Biochemist: The target is a Cro/Cl family transcriptional regulator from Betaproteobacteria, possibly one domain of it: MQLKEYCAHERGRQRAIAEKIGIAYAYMNQIVTGHRPIPIEYCASIELATDGEVTRQEMRPDDWHKIWPELAG

The starting nanobody, numbered sequentially along its chain, is: QVQLVESGGGLAQAGGSLRLSCAASGRTDIILLMAWFRQPPGKEREFVAAGSTLFDTTYYADSVKGRFTISRDNAKNTVYLQMNSLKPEDTAVYYCAASYTGRPYSSSNYHYWGQGTQVTVSS

Predicted structure:
């Protein structure tokens, strides 16, 4: 599932993720709205905070193979 | 790759306690969840508990909630299962598992497995 879609499913999801991963709500909003690439250092934390509903591959579709080649199997 | 080695299994009496350990080595940087599964005699492997590697988030099967506690020592790359108030139905081979995904419950979500440690609880 895309991060924006996940956060839109229910009110408060975006704030809950921001609090769990320890970043400002305004920065989380920039990440979710797609104005900035999802930083590599937060991808694993976001995947965990969403209980795996949003994957690192879904957050970085253009370059996840280069960042986490082990995820290709 | 990731290697997992369980220890701490053995024989306990009903109402007793055991503590299992699982030491992880290799490429542990990719692991998001570490978990315990168990396989009772003649039954399928079932989920027991999981913990995230990045947060304090824990997950438990209903049958063990309040009795078992999962914890982790990040410095040692080791996960523990504290098993209290043991019952004969807790008798099983306990497996340590690790996942590079954030999905906790199904055994199909886990990519690395230990060889298991026997826990036997007598009445």
């Amino acid at each position: 599932m895309q991060l924006k879609e996940y956060c839109a499913h229910e009110r408060g999801r975006q704030r809950a993720i921001a609090e769990k991963i320890g970043i400002a709500y305004a920065y989380m909003n920039q990440i979710v709205t797609g104005h900035r690439p999802i930083p590599i250092e937060y991808c694993a934390s976001i995947e965990l905070a969403t209980d795996g509903e949003v994957t690192r591959q879904e957050m970085r579709p253009d370059d996840w193979h280069k960042i986490w080649p082990e995820l290709a199997g | 790759q990731v290697q997992l080695v369980e220890s701490g299994g053995g024989l306990a009496q009903a109402g007793g306690s055991l503590r299992l350990s699982c030491a992880a080595s290799g490429r542990t940087d990719i692991i998001l969840l570490m978990a315990w599964f168990r396989q009772p005699p003649g039954k399928e492997r079932e989920f027991v508990a999981a913990g995230s590697t990045l947060f304090d988030t824990t997950y438990y099967a209903d049958s063990v909630k309040g009795r078992f506690t999962i914890s982790r020592d990040n410095a040692k790359n080791t996960v523990y299962l504290q098993m209290n108030s043991l019952k004969p139905e807790d008798t099983a081979v306990y497996y340590c598992a690790a996942s590079y995904t954030g999905r906790p419950y199904s055994s199909s979500n886990y990519h690395y497995w230990g060889q298991g440690t026997q826990v036997t609880v007598s009445s």

Structural biologist: All structures and outcomes here come from computed predictions, not from measurements.

Biochemist: Does S107->E, in the binder's CDR3, compromise binding relative to the starting design?

Structural biologist: No, it is predicted to match it. Neither version settles into a reliable pose, so the added negative charge has no identifiable partner. The starting design remains the running best.

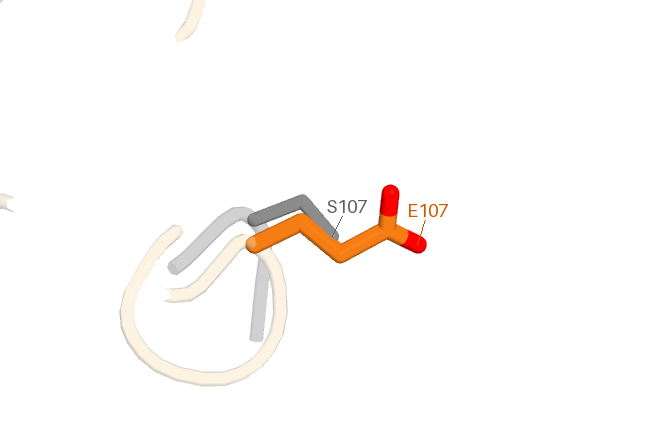
S107->E, with the old side chain gray and the new one orange; target residues are blue in the close-ups, but none is near enough to appear here. Only one of the repeated predictions is pictured each time, with dashes for its possible hydrogen bonds; the text goes by what most predictions agree on, which may be fewer bonds.

Biochemist: Can the F55->G variant, in CDR2, out-bind the running best?

Structural biologist: No, it is predicted to fall short. Glycine removes the aromatic side chain and loosens the backbone. Losing hydrophobic surface could matter, but neither design docks convincingly enough to tell.

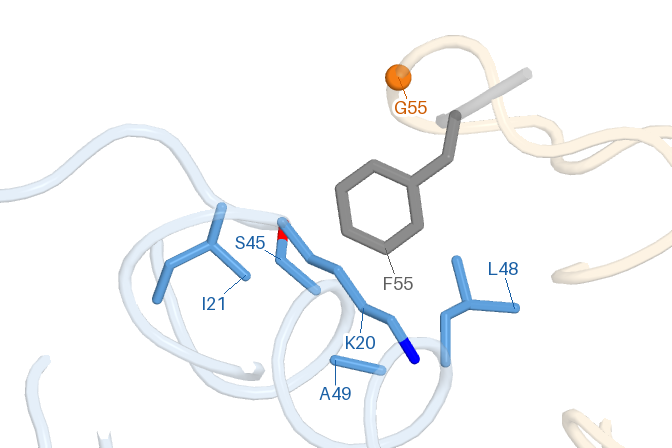
F55->G, with target K20, I21, S45, L48 and A49.

Biochemist: Is it fair to say that F55->Y outperforms the running best?

Structural biologist: No, it underperforms in the prediction. Tyrosine keeps the ring and adds a hydroxyl, which is costly to bury without a partner. With both poses uncertain, that is only a possible explanation.

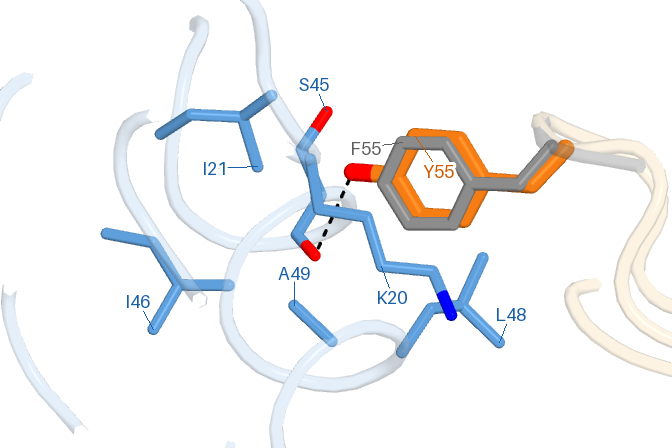
F55->Y, with target K20, I21, S45, I46, L48 and A49.

Biochemist: Would G102->E, in CDR3, disrupt binding?

Structural biologist: Yes, predicted binding suffers. The loop gains bulk and negative charge where it had no side chain, but there are no dependable contacts, before or after, to explain the loss.

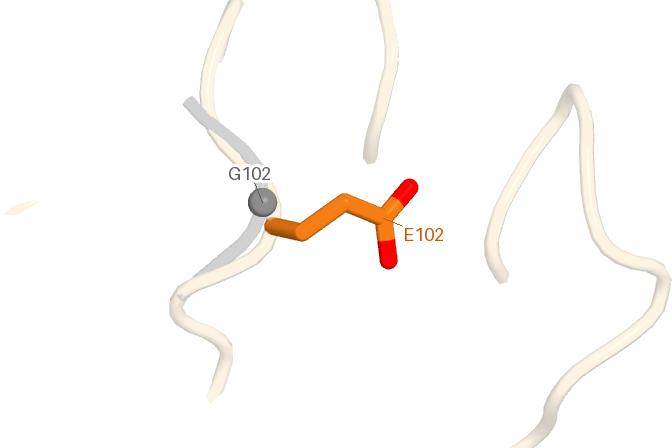
G102->E, with the old binder laid onto the new pose and no target residue close enough to draw.

Biochemist: Does R27->K, in CDR1, compromise binding?

Structural biologist: No, the two are predicted to be about level. Lysine keeps the positive charge and lies against the target's acidic E70, whereas the arginine version has no trustworthy pose. That contact brings no clear gain, so R27 stays.

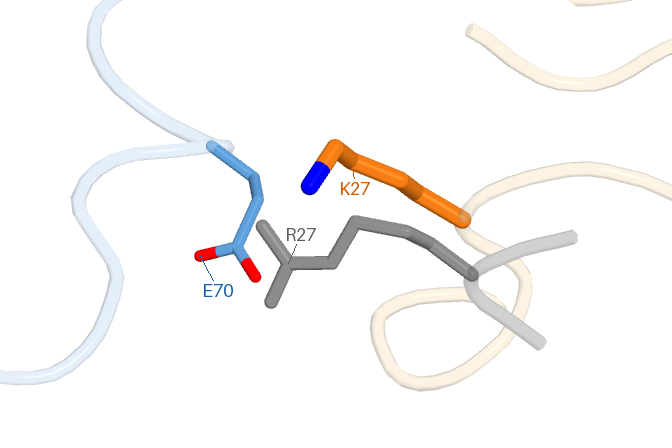
R27->K, with target E70.

Biochemist: Can Y100->T, in CDR3, out-bind the running best?

Structural biologist: No, it is a predicted tie. A large aromatic gives way to a small polar side chain, but with neither design placed reliably, this says little about what the position needs.

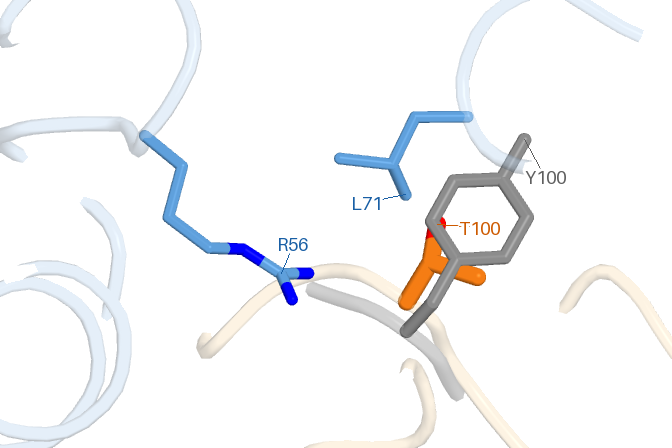
Y100->T, with target R56 and L71.

Biochemist: Is it correct that G102->S outperforms the running best?

Structural biologist: Yes, it does in the prediction, and a defined pose emerges. The binder's S102 rests against target L48 and hydrogen-bonds to the backbone of target D51 and G52, in a loop just past a helix. Since glutamate fares worse here, I infer that a small, neutral hydrogen-bonding group suits the spot, perhaps also steadying CDR3. This becomes the running best.

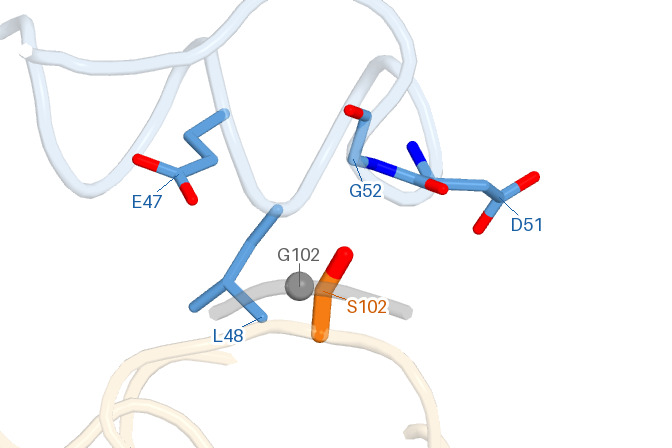
G102->S, with target E47, L48, D51 and G52.

Biochemist: Would F55->R disrupt binding?

Structural biologist: Yes, predicted binding is badly disrupted. In the running best, F55 lies across the target's helical residues K20, S45, L48 and A49. With arginine, the pose is no longer dependable. A positive charge probably suits neither that largely nonpolar patch nor the nearby lysine.

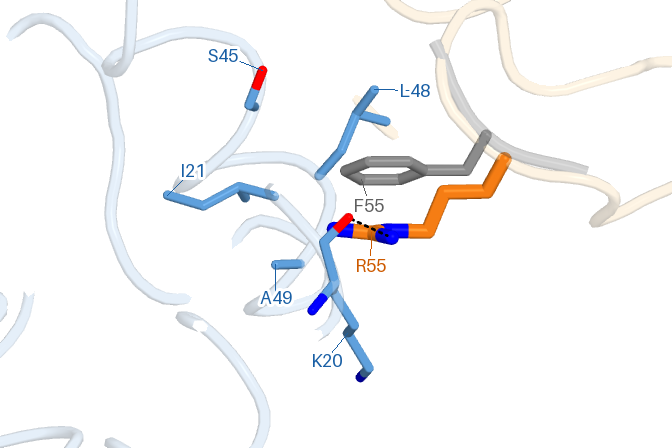
F55->R, with target K20, I21, S45, L48 and A49.

Biochemist: Does L32->K, in CDR1, compromise binding?

Structural biologist: Yes, severely, according to the prediction. The binder's L32 nestles against target A44, E47, L48 and R56, while the lysine variant has no clear docking position. Although E47 is acidic, burying a charge among nonpolar groups and beside R56 is likely too costly.

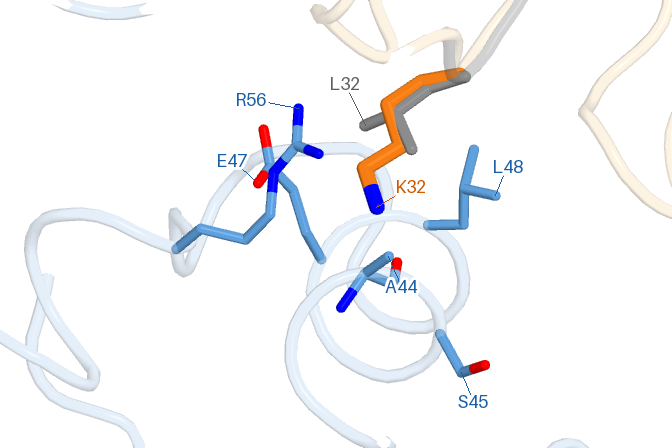
L32->K, with the variant laid onto the earlier design's pose beside target A44, S45, E47, L48 and R56.

Biochemist: Can I30->L, also in CDR1, out-bind the running best?

Structural biologist: No, it is expected to fall short. The binder's I30 touches target E70 and hydrogen-bonds through its own backbone to target R56. With leucine, the pose becomes uncertain. The two are equally large, so isoleucine's branching near the backbone may help shape the loop.

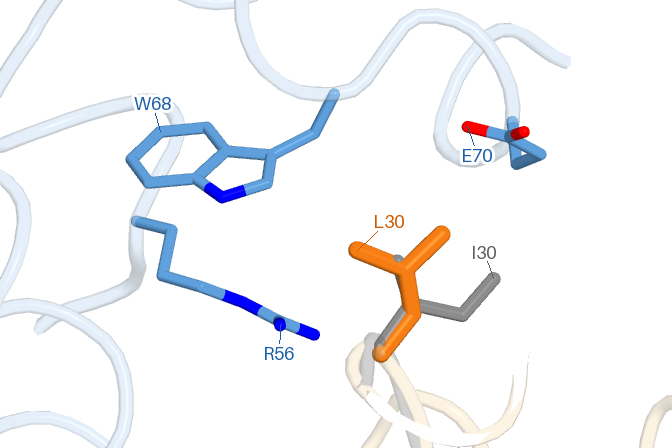
I30->L, with target R56, W68 and E70.

Biochemist: Is it fair to say that F55->I outperforms the running best?

Structural biologist: Yes, by a wide predicted margin, and it becomes the running best. Isoleucine keeps the contacts with target K20, L48 and A49, and trades S45 for the hydrophobic I21. Elsewhere, the binder's L33 and S52 now meet target L48, and its Y100 meets target E70. Meanwhile, binder R27 loses its packing and salt bridge with E70, and I30 loses its backbone hydrogen bond to R56. Given how glycine, tyrosine and arginine fare, I infer that a compact, branched hydrophobe fits best, letting the binder reseat around L48.

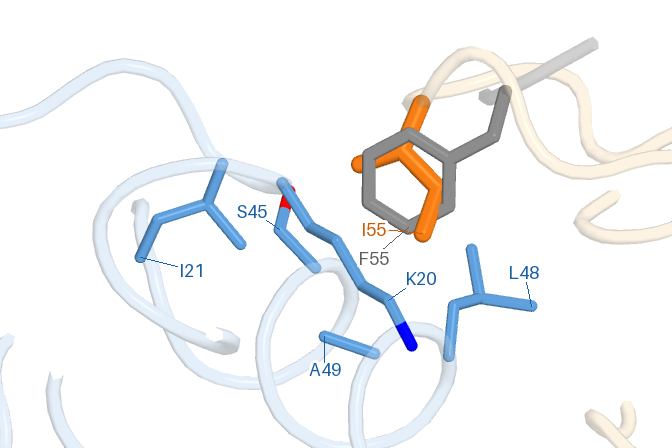
F55->I, with target K20, I21, S45, L48 and A49.

Biochemist: Would L54->Q, next door in CDR2, disrupt binding?

Structural biologist: Yes, the predicted loss is large. The binder's L54 covers target A44 and L48, and glutamine leaves no convincing pose. Those nonpolar side chains offer an amide nothing to hydrogen-bond with, which may be why.

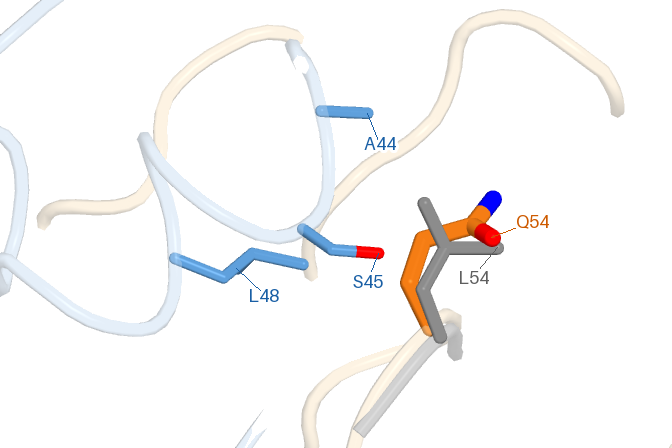
L54->Q, with target A44, S45 and L48.

Biochemist: Does Y100->R compromise binding?

Structural biologist: Yes, heavily, in the prediction. Arginine keeps the tyrosine's backbone hydrogen bond to target R56 and its contact with E70, but loses L71, and the binder's L32 slips off target A44. The ring may matter for reaching L71 in this pose. The earlier tie with threonine comes from designs without a settled pose, so it doesn't test that idea.

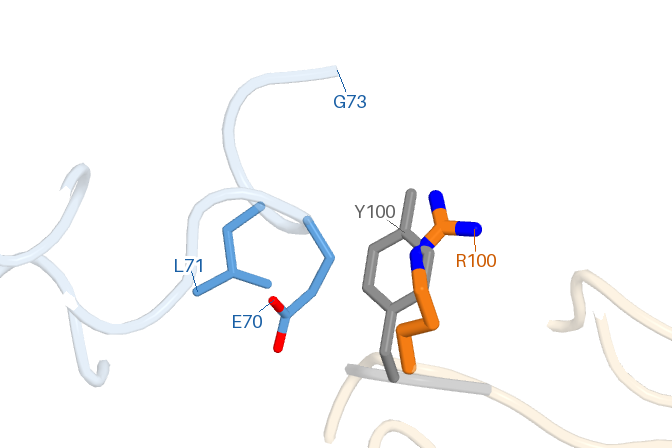
Y100->R, with target E70, L71 and G73.

Biochemist: Can L32->Y out-bind the running best?

Structural biologist: No, it is predicted to fall far short. Tyrosine touches target A44, L48 and R56 just as leucine does, so the contacts don't explain the drop. Taken with the lysine result, it suggests a site that prefers a moderately sized, wholly nonpolar side chain.

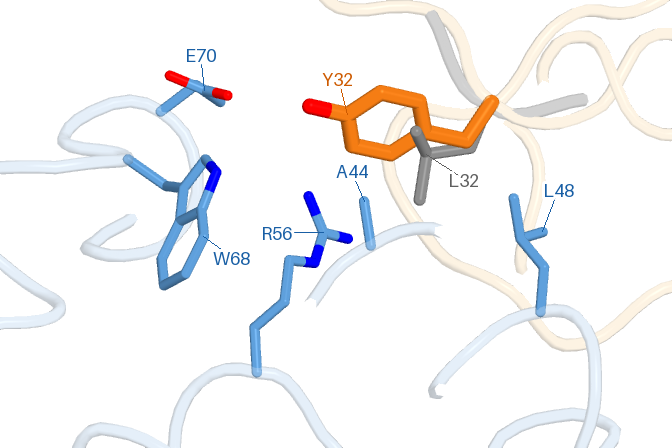
L32->Y, with target A44, L48, R56, W68 and E70.

Biochemist: Is it correct that S52->A, in CDR2, outperforms the running best?

Structural biologist: Yes, it comes out ahead in the prediction and becomes the running best. Both serine and alanine sit against target L48, so the contacts alone give no reason. Plausibly, removing a hydroxyl makes this small side chain easier to bury against leucine.

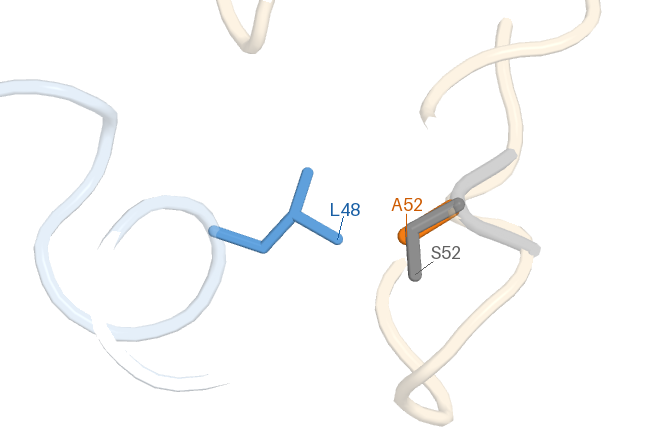
S52->A, with target L48.

Biochemist: Would S107->A disrupt binding?

Structural biologist: No, predicted binding looks undisturbed. Neither residue makes lasting contact with the target, which fits the earlier tie with glutamate. S107 stays.

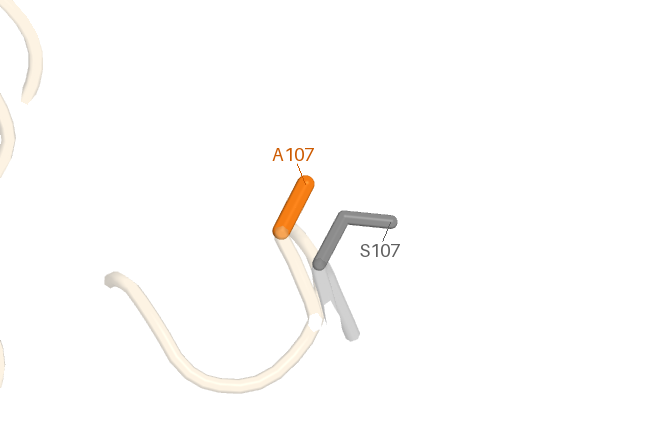
S107->A, with no target residue close enough to draw.

Biochemist: Does L54->N compromise binding?

Structural biologist: Yes, predicted binding drops sharply. Asparagine gains a hydrogen bond to target S45 but gives up leucine's packing on A44 and L48, and the binder's I55 loses touch with target K20. As with glutamine, a polar amide seems a poor substitute for hydrophobic cover, even when it finds a partner.

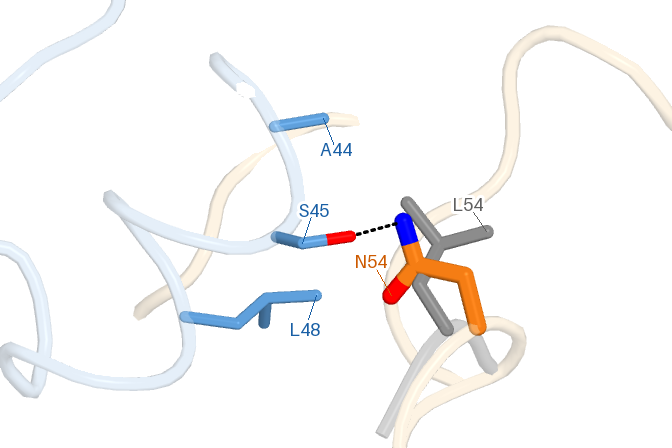
L54->N, with target A44, S45 and L48.

Biochemist: Can R103->I, in CDR3, out-bind the running best?

Structural biologist: No, it is predicted to trail far behind. The binder's R103 only grazes target D51, G52 and E53, and isoleucine makes no consistent contact. So light a touch hardly explains so large a loss, though longer-range attraction to that acidic loop could contribute.

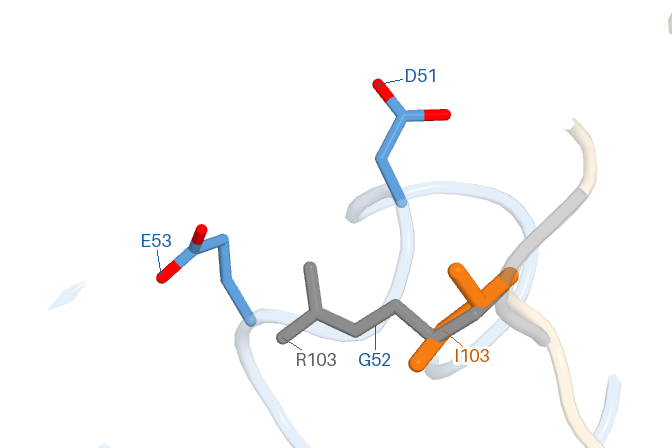
R103->I, with target D51, G52 and E53.

Biochemist: Which design is best overall?

Structural biologist: The one carrying G102->S + F55->I + S52->A. It is predicted to bind far better than the starting design, although its modelled interface is only moderately certain.

Its sequence is: QVQLVESGGGLAQAGGSLRLSCAASGRTDIILLMAWFRQPPGKEREFVAAGATLIDTTYYADSVKGRFTISRDNAKNTVYLQMNSLKPEDTAVYYCAASYTSRPYSSSNYHYWGQGTQVTVSS

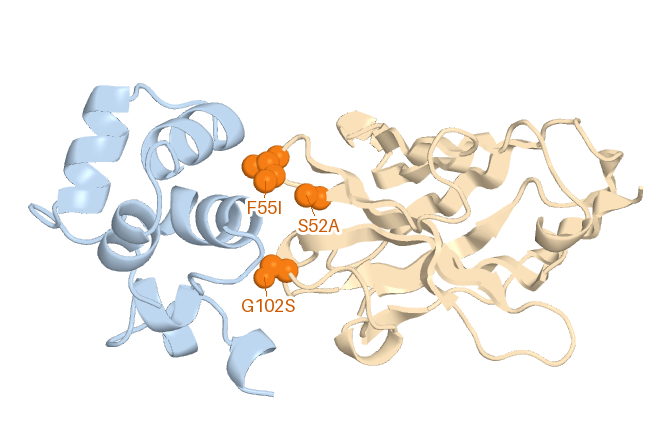
The whole final complex, with the target pale blue, the binder pale orange and the side chains that differ from the start shown as orange spheres.

Biochemist: What does this target want from a binder?

Structural biologist: The predictions favor a snug hydrophobic cover over the target's helical patch around L48. The binder's L32, L33, A52, L54 and I55 all touch that leucine. L32 and L54 also cover target A44, with L32 reaching R56, while I55 extends to K20, I21, S45 and A49. The preferred side chains are leucine at 32 and 54, alanine at 52 and isoleucine at 55.

Around that core, they favor a small hydrogen-bonding residue at binder position 102, where serine now bonds to target E47 and lies against E47 and L48. Binder Y59 hydrogen-bonds to target D51, though no replacement tests its importance. Y100 meets target E70 and L71 and bonds through its backbone to R56, I30 rests on E70, and R103 is worth keeping near the acidic loop. Position 107 appears tolerant.

The predictions disfavor lysine or tyrosine at binder position 32, amides at 54, and glycine, arginine or an aromatic ring in place of I55. They also argue against leucine at 30, arginine at 100, glutamate at 102 and isoleucine at 103. Above all, they favor keeping the side chains of the hydrophobic core compact and nonpolar, even where a polar one could add a hydrogen bond.